Designing a minibinder against a SpoVG family protein

The target is a septation protein of the SpoVG family from Planctomycetota, and the sequence used here may be a single domain of it. The site combines a short helical stretch, several strands and their neighboring loops, and presents both hydrophobic and charged side chains.

Target sequence: MIDLTDLRFTSAPPHLRASGLLGWVRFVTLDGLVIDGVGVRRTREGIFALSFPERTSRDGTRHAIVRPVDDRTRREIEDAVFDALDIDPEEVQP

The starting binder is a helical miniprotein of 84 residues: SEEEAYKDVILILKSVIKGEISPAKLDSYFFDELRDVFDELNKDAGKSKKLAYYLKEFIRLLRELAKEDFDFYNVYQYAISELQ

All structures and binding outcomes here are computed predictions, with no assay behind them. Each mutant is built on the current lead, meaning the best design so far, and compared with it. The first lead is the starting binder, which has no reliable predicted position on the target.

The first mutant pairs I12Y in the binder's helix 1 with Y29H in helix 2. Neither original residue has a known partner on the target. The mutant scores below the starting binder. Its placement is also uncertain, so contacts cannot explain the drop.

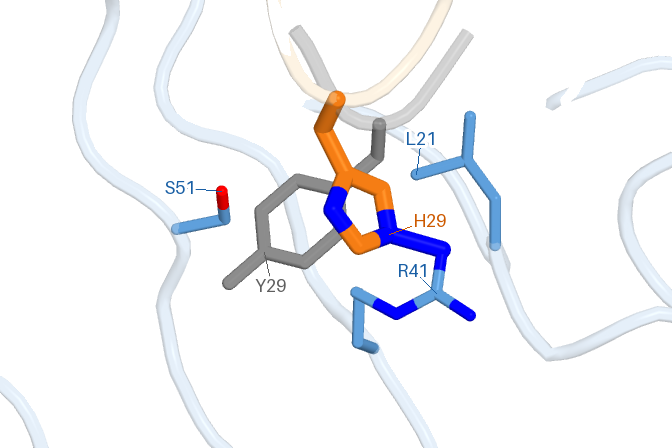
Y29H with the old binder overlaid on the new pose, showing the old side chain in gray, the new in orange, and target residues Leu21, Arg41 and Ser51 in blue. In every panel, a dashed line is a polar contact in that particular model; some don't hold up in repeat predictions, and the text doesn't count them.

S15R in helix 1 and N74E in helix 4 put charges in place of two neutral polar residues, again with no established contacts. Together they score below the starting binder. No dependable pose emerges, and the two effects cannot be separated.

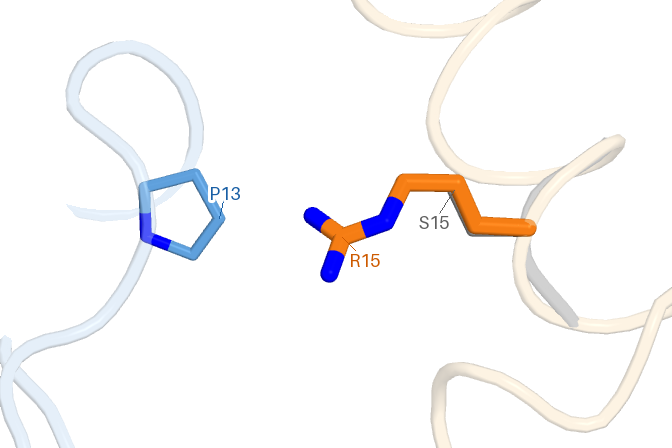
S15R and the target's Pro13, with the old binder overlaid on the new pose.

D27T removes a negative charge from the binder loop ahead of helix 2, where the contacts of Asp27 are as yet undefined. This mutant scores below the starting binder. With neither version docked convincingly, there is no structural explanation.

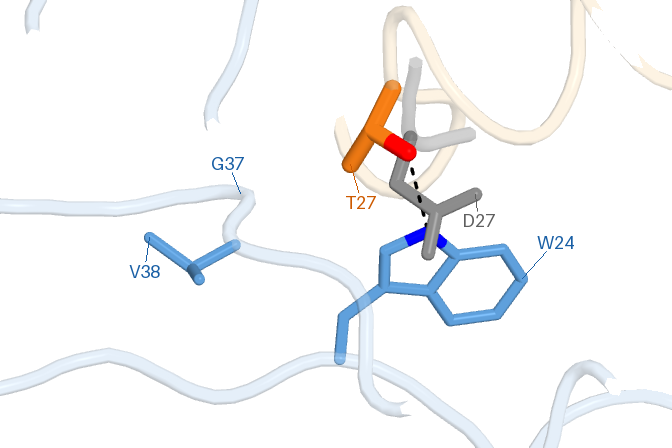
D27T and the target's Trp24, Gly37 and Val38, with the old binder overlaid on the new pose.

D71T makes the same substitution in helix 4, at another aspartate with no assigned partner. It scores above the starting binder and becomes the current lead. The binder now has a credible pose, in which Thr71 hydrogen bonds to the target's Thr56 and Gly60 backbone and rests against Arg62. A short side chain that can both donate and accept hydrogen bonds seems to suit this polar patch.

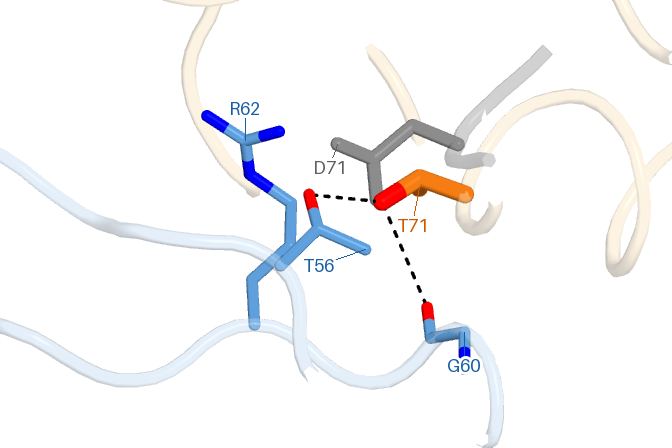
D71T with the target's Thr56, Gly60 and Arg62.

Also in helix 4, F70R and N74Y replace a phenylalanine lying against the target's Arg58 and an asparagine touching its Gly60. The pair scores above the current lead, and both changes are kept. Arg70 lies along target residues Thr56 to Arg58 and hydrogen bonds to the Thr56 backbone. Tyr74 covers Thr56, Arg58, Asp59 and Gly60 and bonds to the Arg58 backbone.

Elsewhere, binder Ser28 gains a hydrogen bond to the target's Arg62, while binder Ser15 and the Leu26 backbone lose theirs to His15 and Arg62, respectively. Wider coverage of the target loop probably outweighs these losses and the like charges of Arg70 and Arg58, though neither change can take the credit alone.

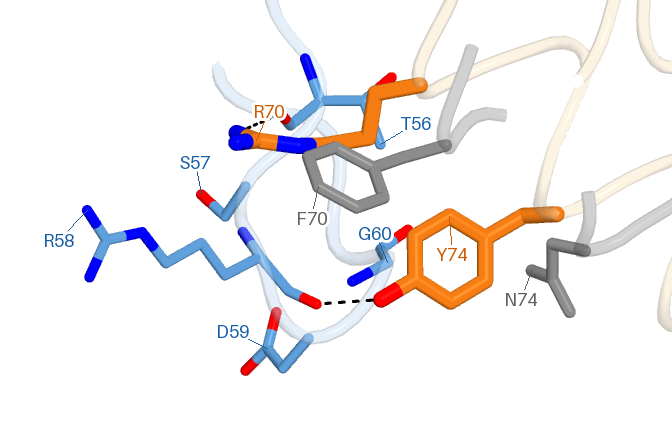
F70R and N74Y with target residues Thr56 through Gly60.

D27E lengthens the binder's loop aspartate by one methylene. In the current lead, Asp27 forms a salt bridge with the target's Arg41, hydrogen bonds to Ser51, and touches Ser51 and Leu21. The mutant scores far below the lead and no longer docks reliably. Since the charge is unchanged, the exact reach of the carboxylate appears to matter.

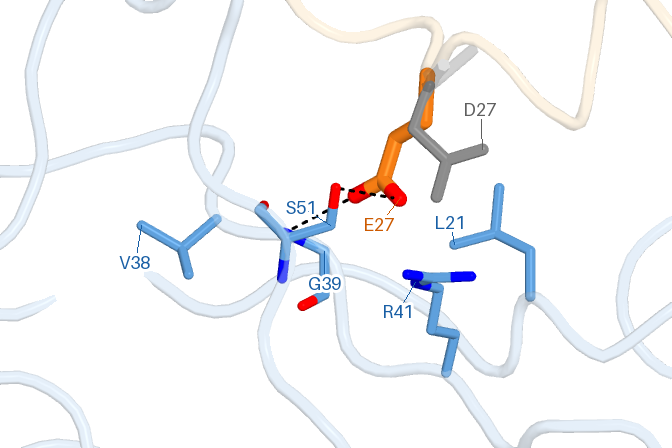
D27E with the target's Leu21, Arg41 and Ser51.

The next mutant carries S28Y and E33K, both in helix 2. Ser28 hydrogen bonds to the target's Glu54 and Arg62, while Glu33 only grazes Ser19. The result scores far below the current lead. Tyr28 leans on Arg62 without either hydrogen bond, and Lys33 settles against Ser19. The ring may be too bulky here, or the added positive charge may suit this arginine-rich site poorly.

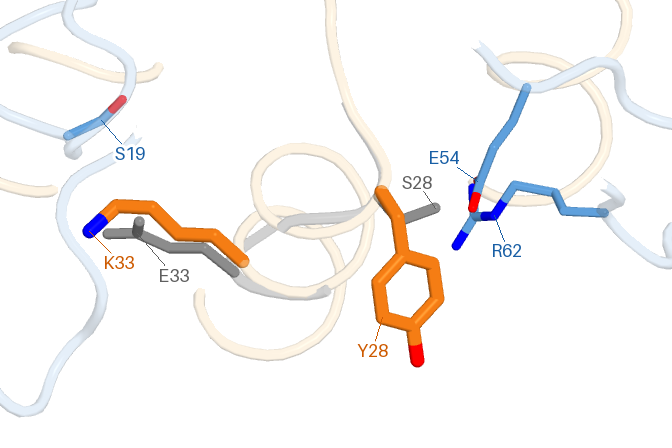
S28Y and E33K with the target's Ser19, Glu54 and Arg62.

E33P changes only the binder glutamate that brushes the target's Ser19. It scores far below the current lead, and the pose becomes uncertain. So light a contact hardly accounts for this. Proline lacks a backbone amide hydrogen and more likely distorts helix 2.

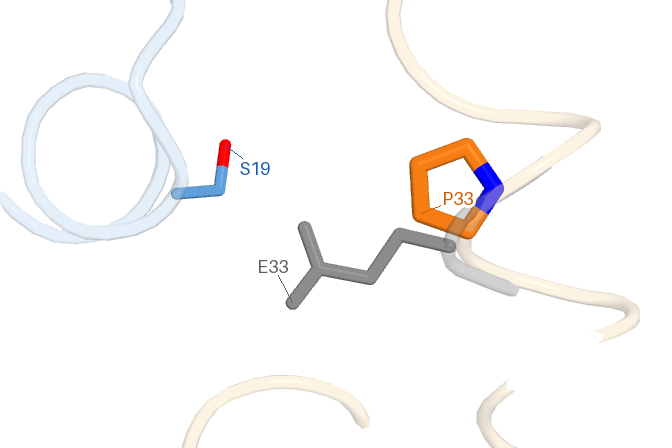
E33P and the target's Ser19, with the mutant overlaid on the earlier pose.

In helix 1, D8N converts an aspartate that hydrogen bonds to the target's His15 into its neutral amide. The mutant scores far above the current lead and takes its place. Asn8 sits against His15 and hydrogen bonds to its backbone. An amide can donate a hydrogen bond where a carboxylate cannot, which may help, although this modest shift in contacts does not fully explain so large a gain.

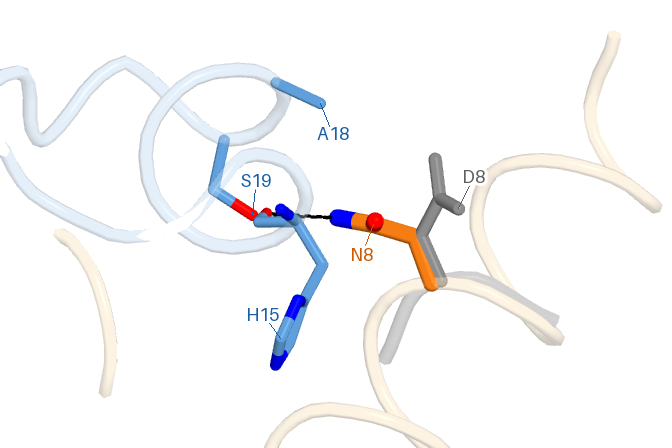
D8N with the target's His15, Ala18 and Ser19.

I12A and Y74N shrink two binder side chains. Ile12 rests on the target's His15 and Leu16, and Tyr74 covers Thr56, Asp59 and Gly60 while bonding to the Arg58 backbone. This combination scores far below the current lead. Ala12 scarcely reaches its partners, and Asn74 makes only a hydrogen bond to the Asp59 backbone.

The binder's Asn8, Ser28 and Arg70 also lose hydrogen bonds to the target, which new contacts from Leu26, Phe30 and Arg70 apparently do not offset. Reduced packing at both ends of the interface is the likely cause, with each change's share unknown.

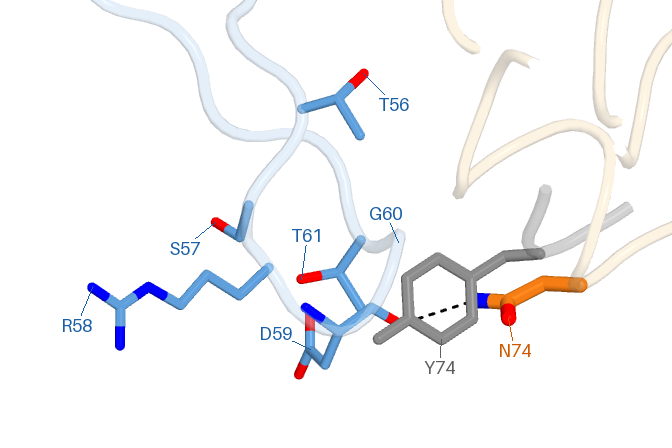
Y74N with target residues Thr56 through Thr61.

D27K reverses the charge of the binder residue that pairs with the target's Arg41 and hydrogen bonds to Ser51. It scores far below the current lead, with no trustworthy placement. Lysine would bring a positive charge up to Arg41, and it cannot accept a hydrogen bond as aspartate does.

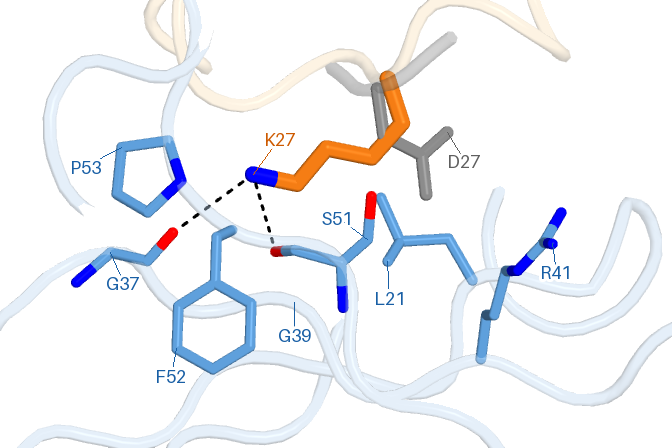
D27K with the target's Leu21, Arg41 and Ser51.

With I12F, an aromatic ring replaces the binder isoleucine that meets the target's His15 and Leu16. The mutant scores far below the current lead and loses its defined pose. Both residues are hydrophobic, so size or shape is the probable problem, with the ring crowding the target's helix.

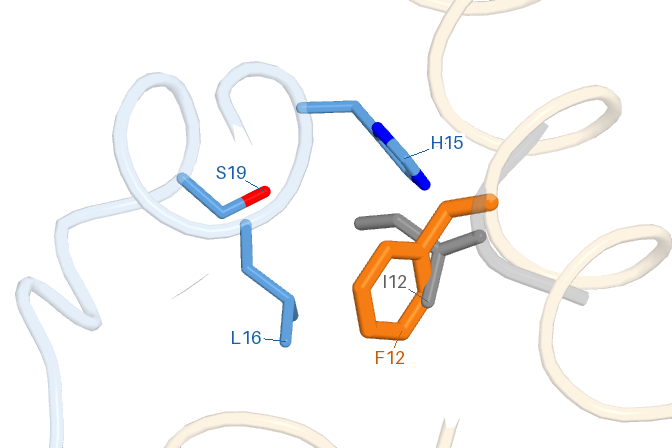
I12F and the target's His15, Leu16 and Ser19, with the mutant overlaid on the earlier pose.

R70Y replaces the binder arginine that runs along the target's Thr56, Ser57 and Arg58 and bonds to the Thr56 backbone. This one scores below the current lead. Tyr70 still touches Thr56 and Arg58, but the hydrogen bond and the Ser57 contact disappear, and binder Tyr74 comes away from Thr56. Arginine's reach and hydrogen bonding seem to be worth more than relief from the nearby like charge.

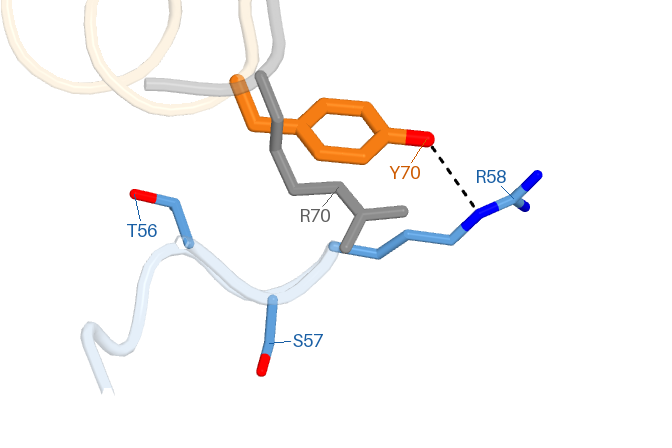
R70Y with the target's Thr56, Ser57 and Arg58.

I12T and D36N alter the isoleucine against the target's His15 and Leu16 and a helix 2 aspartate that forms a salt bridge with Arg44. The mutant scores about level with the current lead, which stays in place. Thr12 makes only faint contact, and Asn36 has no lasting partner. Binder Asn8 loses its bond to the His15 backbone, but binder Asn8, Asp27 and Phe30 now touch the target's Ala18, Leu21 and Leu16, respectively. These contacts may compensate, and the Arg44 salt bridge looks dispensable.

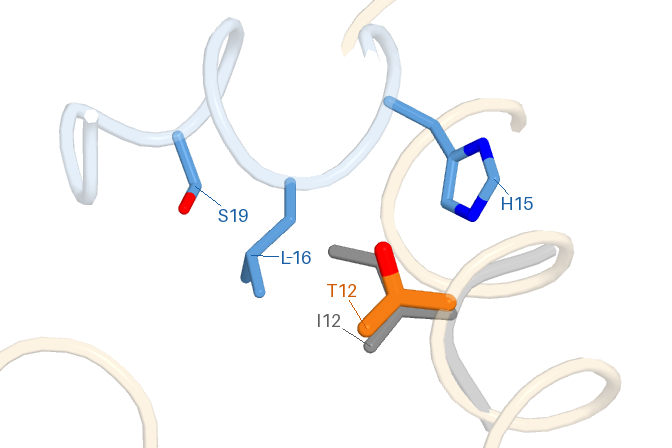
I12T with the target's His15, Leu16 and Ser19.

L11V shortens a helix 1 leucine that touches the target's His15, and D36L puts a hydrophobic residue in place of the aspartate paired with Arg44. The mutant scores above the current lead, and both changes carry forward. Val11 keeps the His15 contact, while Leu36 just skims Arg44. The contacts do not explain the gain or show which change provides it, but again the salt bridge appears unnecessary.

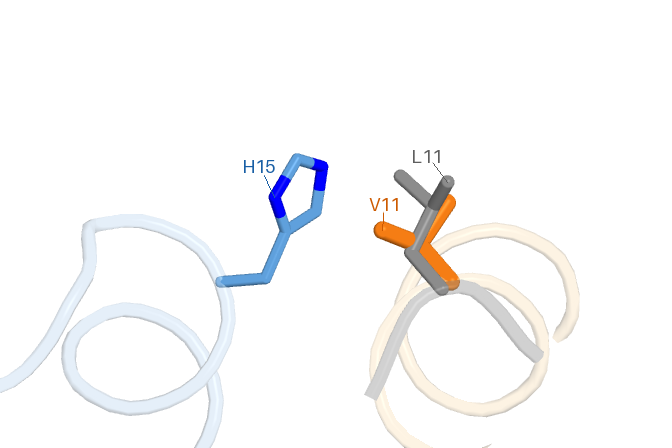
L11V with the target's His15.

L26W enlarges a binder loop residue that nestles against the target's Leu16. It scores far below the current lead, and the binder's position becomes unreliable. The indole ring may not fit where leucine does, and could displace the neighboring Asp27 as well.

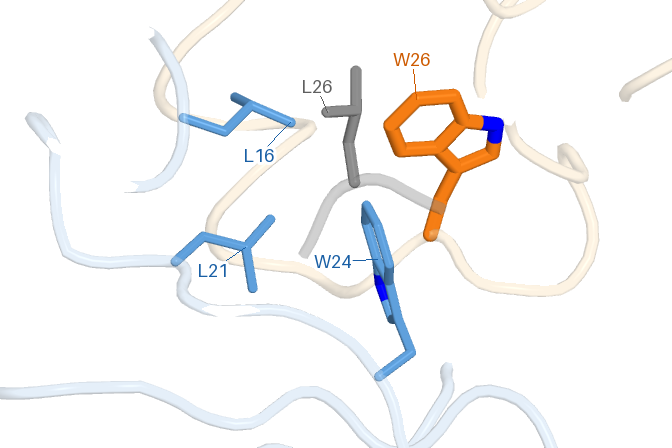
L26W with the target's Leu16, Leu21 and Trp24.

T71V swaps a hydroxyl for a methyl group while keeping nearly the same shape. In the current lead, Thr71 hydrogen bonds to the target's Thr56 and Arg62 and lies against the latter. The mutant scores below the lead. Val71 retains only a packing contact with Thr56, which points to the hydroxyl as the useful feature.

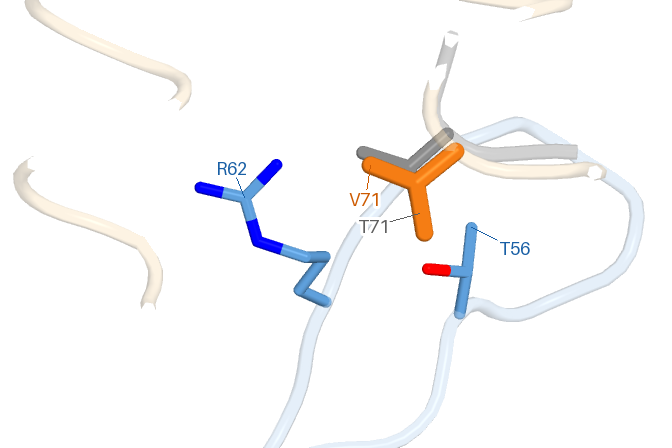
T71V with the target's Thr56 and Arg62.

S28G removes the side chain of the binder serine that hydrogen bonds to the target's Glu54 and Arg62, and whose backbone also bonds to Glu54. It scores much the same as the current lead and is not adopted. Gly28 makes only slight contact with either residue, while binder Asn8 gains a hydrogen bond to His15. The serine's bonds thus seem to add little, so their loss alone is unlikely to explain the S28Y and E33K result.

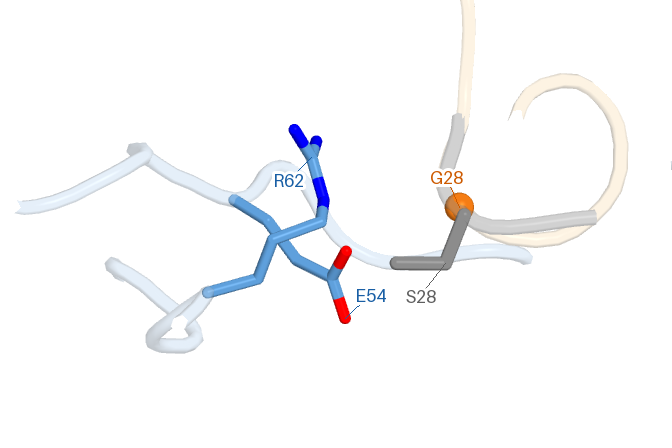
S28G with the target's Glu54 and Arg62.

D27Y and F31Y introduce two tyrosines, one for the aspartate held by the target's Arg41 and Ser51, the other for a helix 2 phenylalanine resting on Arg62. The mutant scores far below the current lead and has no dependable pose. Losing Asp27 could be sufficient, given the other changes there, so the effect of F31Y remains unknown.

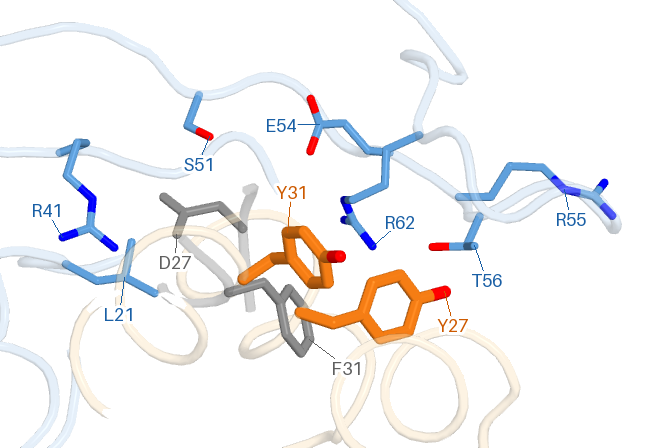
D27Y and F31Y with the target's Arg41, Ser51, Glu54 and Arg62, the mutant overlaid on the earlier pose.

The best design overall carries D8N, L11V, D36L, F70R, D71T and N74Y. It scores far above the starting binder, and its interface is predicted with confidence.

Final sequence: SEEEAYKNVIVILKSVIKGEISPAKLDSYFFDELRLVFDELNKDAGKSKKLAYYLKEFIRLLRELAKEDRTFYYVYQYAISELQ

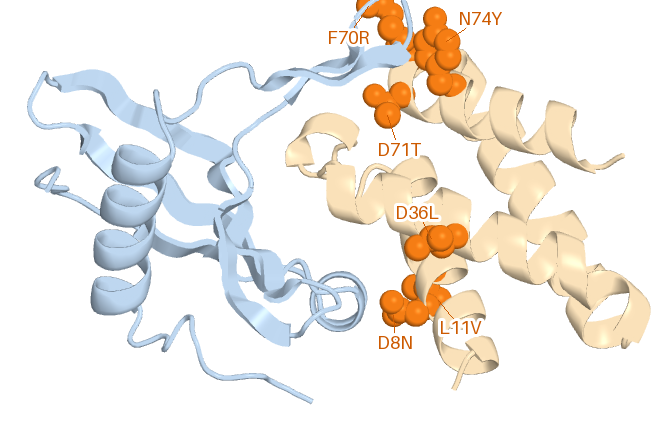
The final complex, with the target in pale blue, the binder in pale orange, and side chains that differ from the start as orange spheres.

The predictions favor a binder that engages three parts of this target. At the center, they favor aspartate at binder position 27, meeting the target's Arg41 and Ser51. Glutamate, lysine and threonine each do worse there, as does the mutant containing tyrosine. Nearby, binder Lys25 contacts the target's Trp24, Tyr29 lies on Arg41 and Thr43, and Phe31 lies on Arg62, though none is tested alone.

Around the target's His15 and Leu16, the predictions favor a neutral asparagine at binder position 8 and medium-sized aliphatic residues, represented by Val11, Ile12, Ile21 and Leu26. Threonine appears tolerable at position 12. Along the target's Thr56 to Arg62, they favor a small hydroxyl-bearing residue at binder position 71 and arginine at 70, with tyrosine at 74 supported only in combination with other changes.

The features to avoid, on these predictions, are large aromatic rings at binder positions 12 and 26, proline at 33 in helix 2, and the pairing of tyrosine at 28 with lysine at 33. The hydrogen bonds of binder Ser28 and a salt bridge to the target's Arg44 appear optional for predicted binding.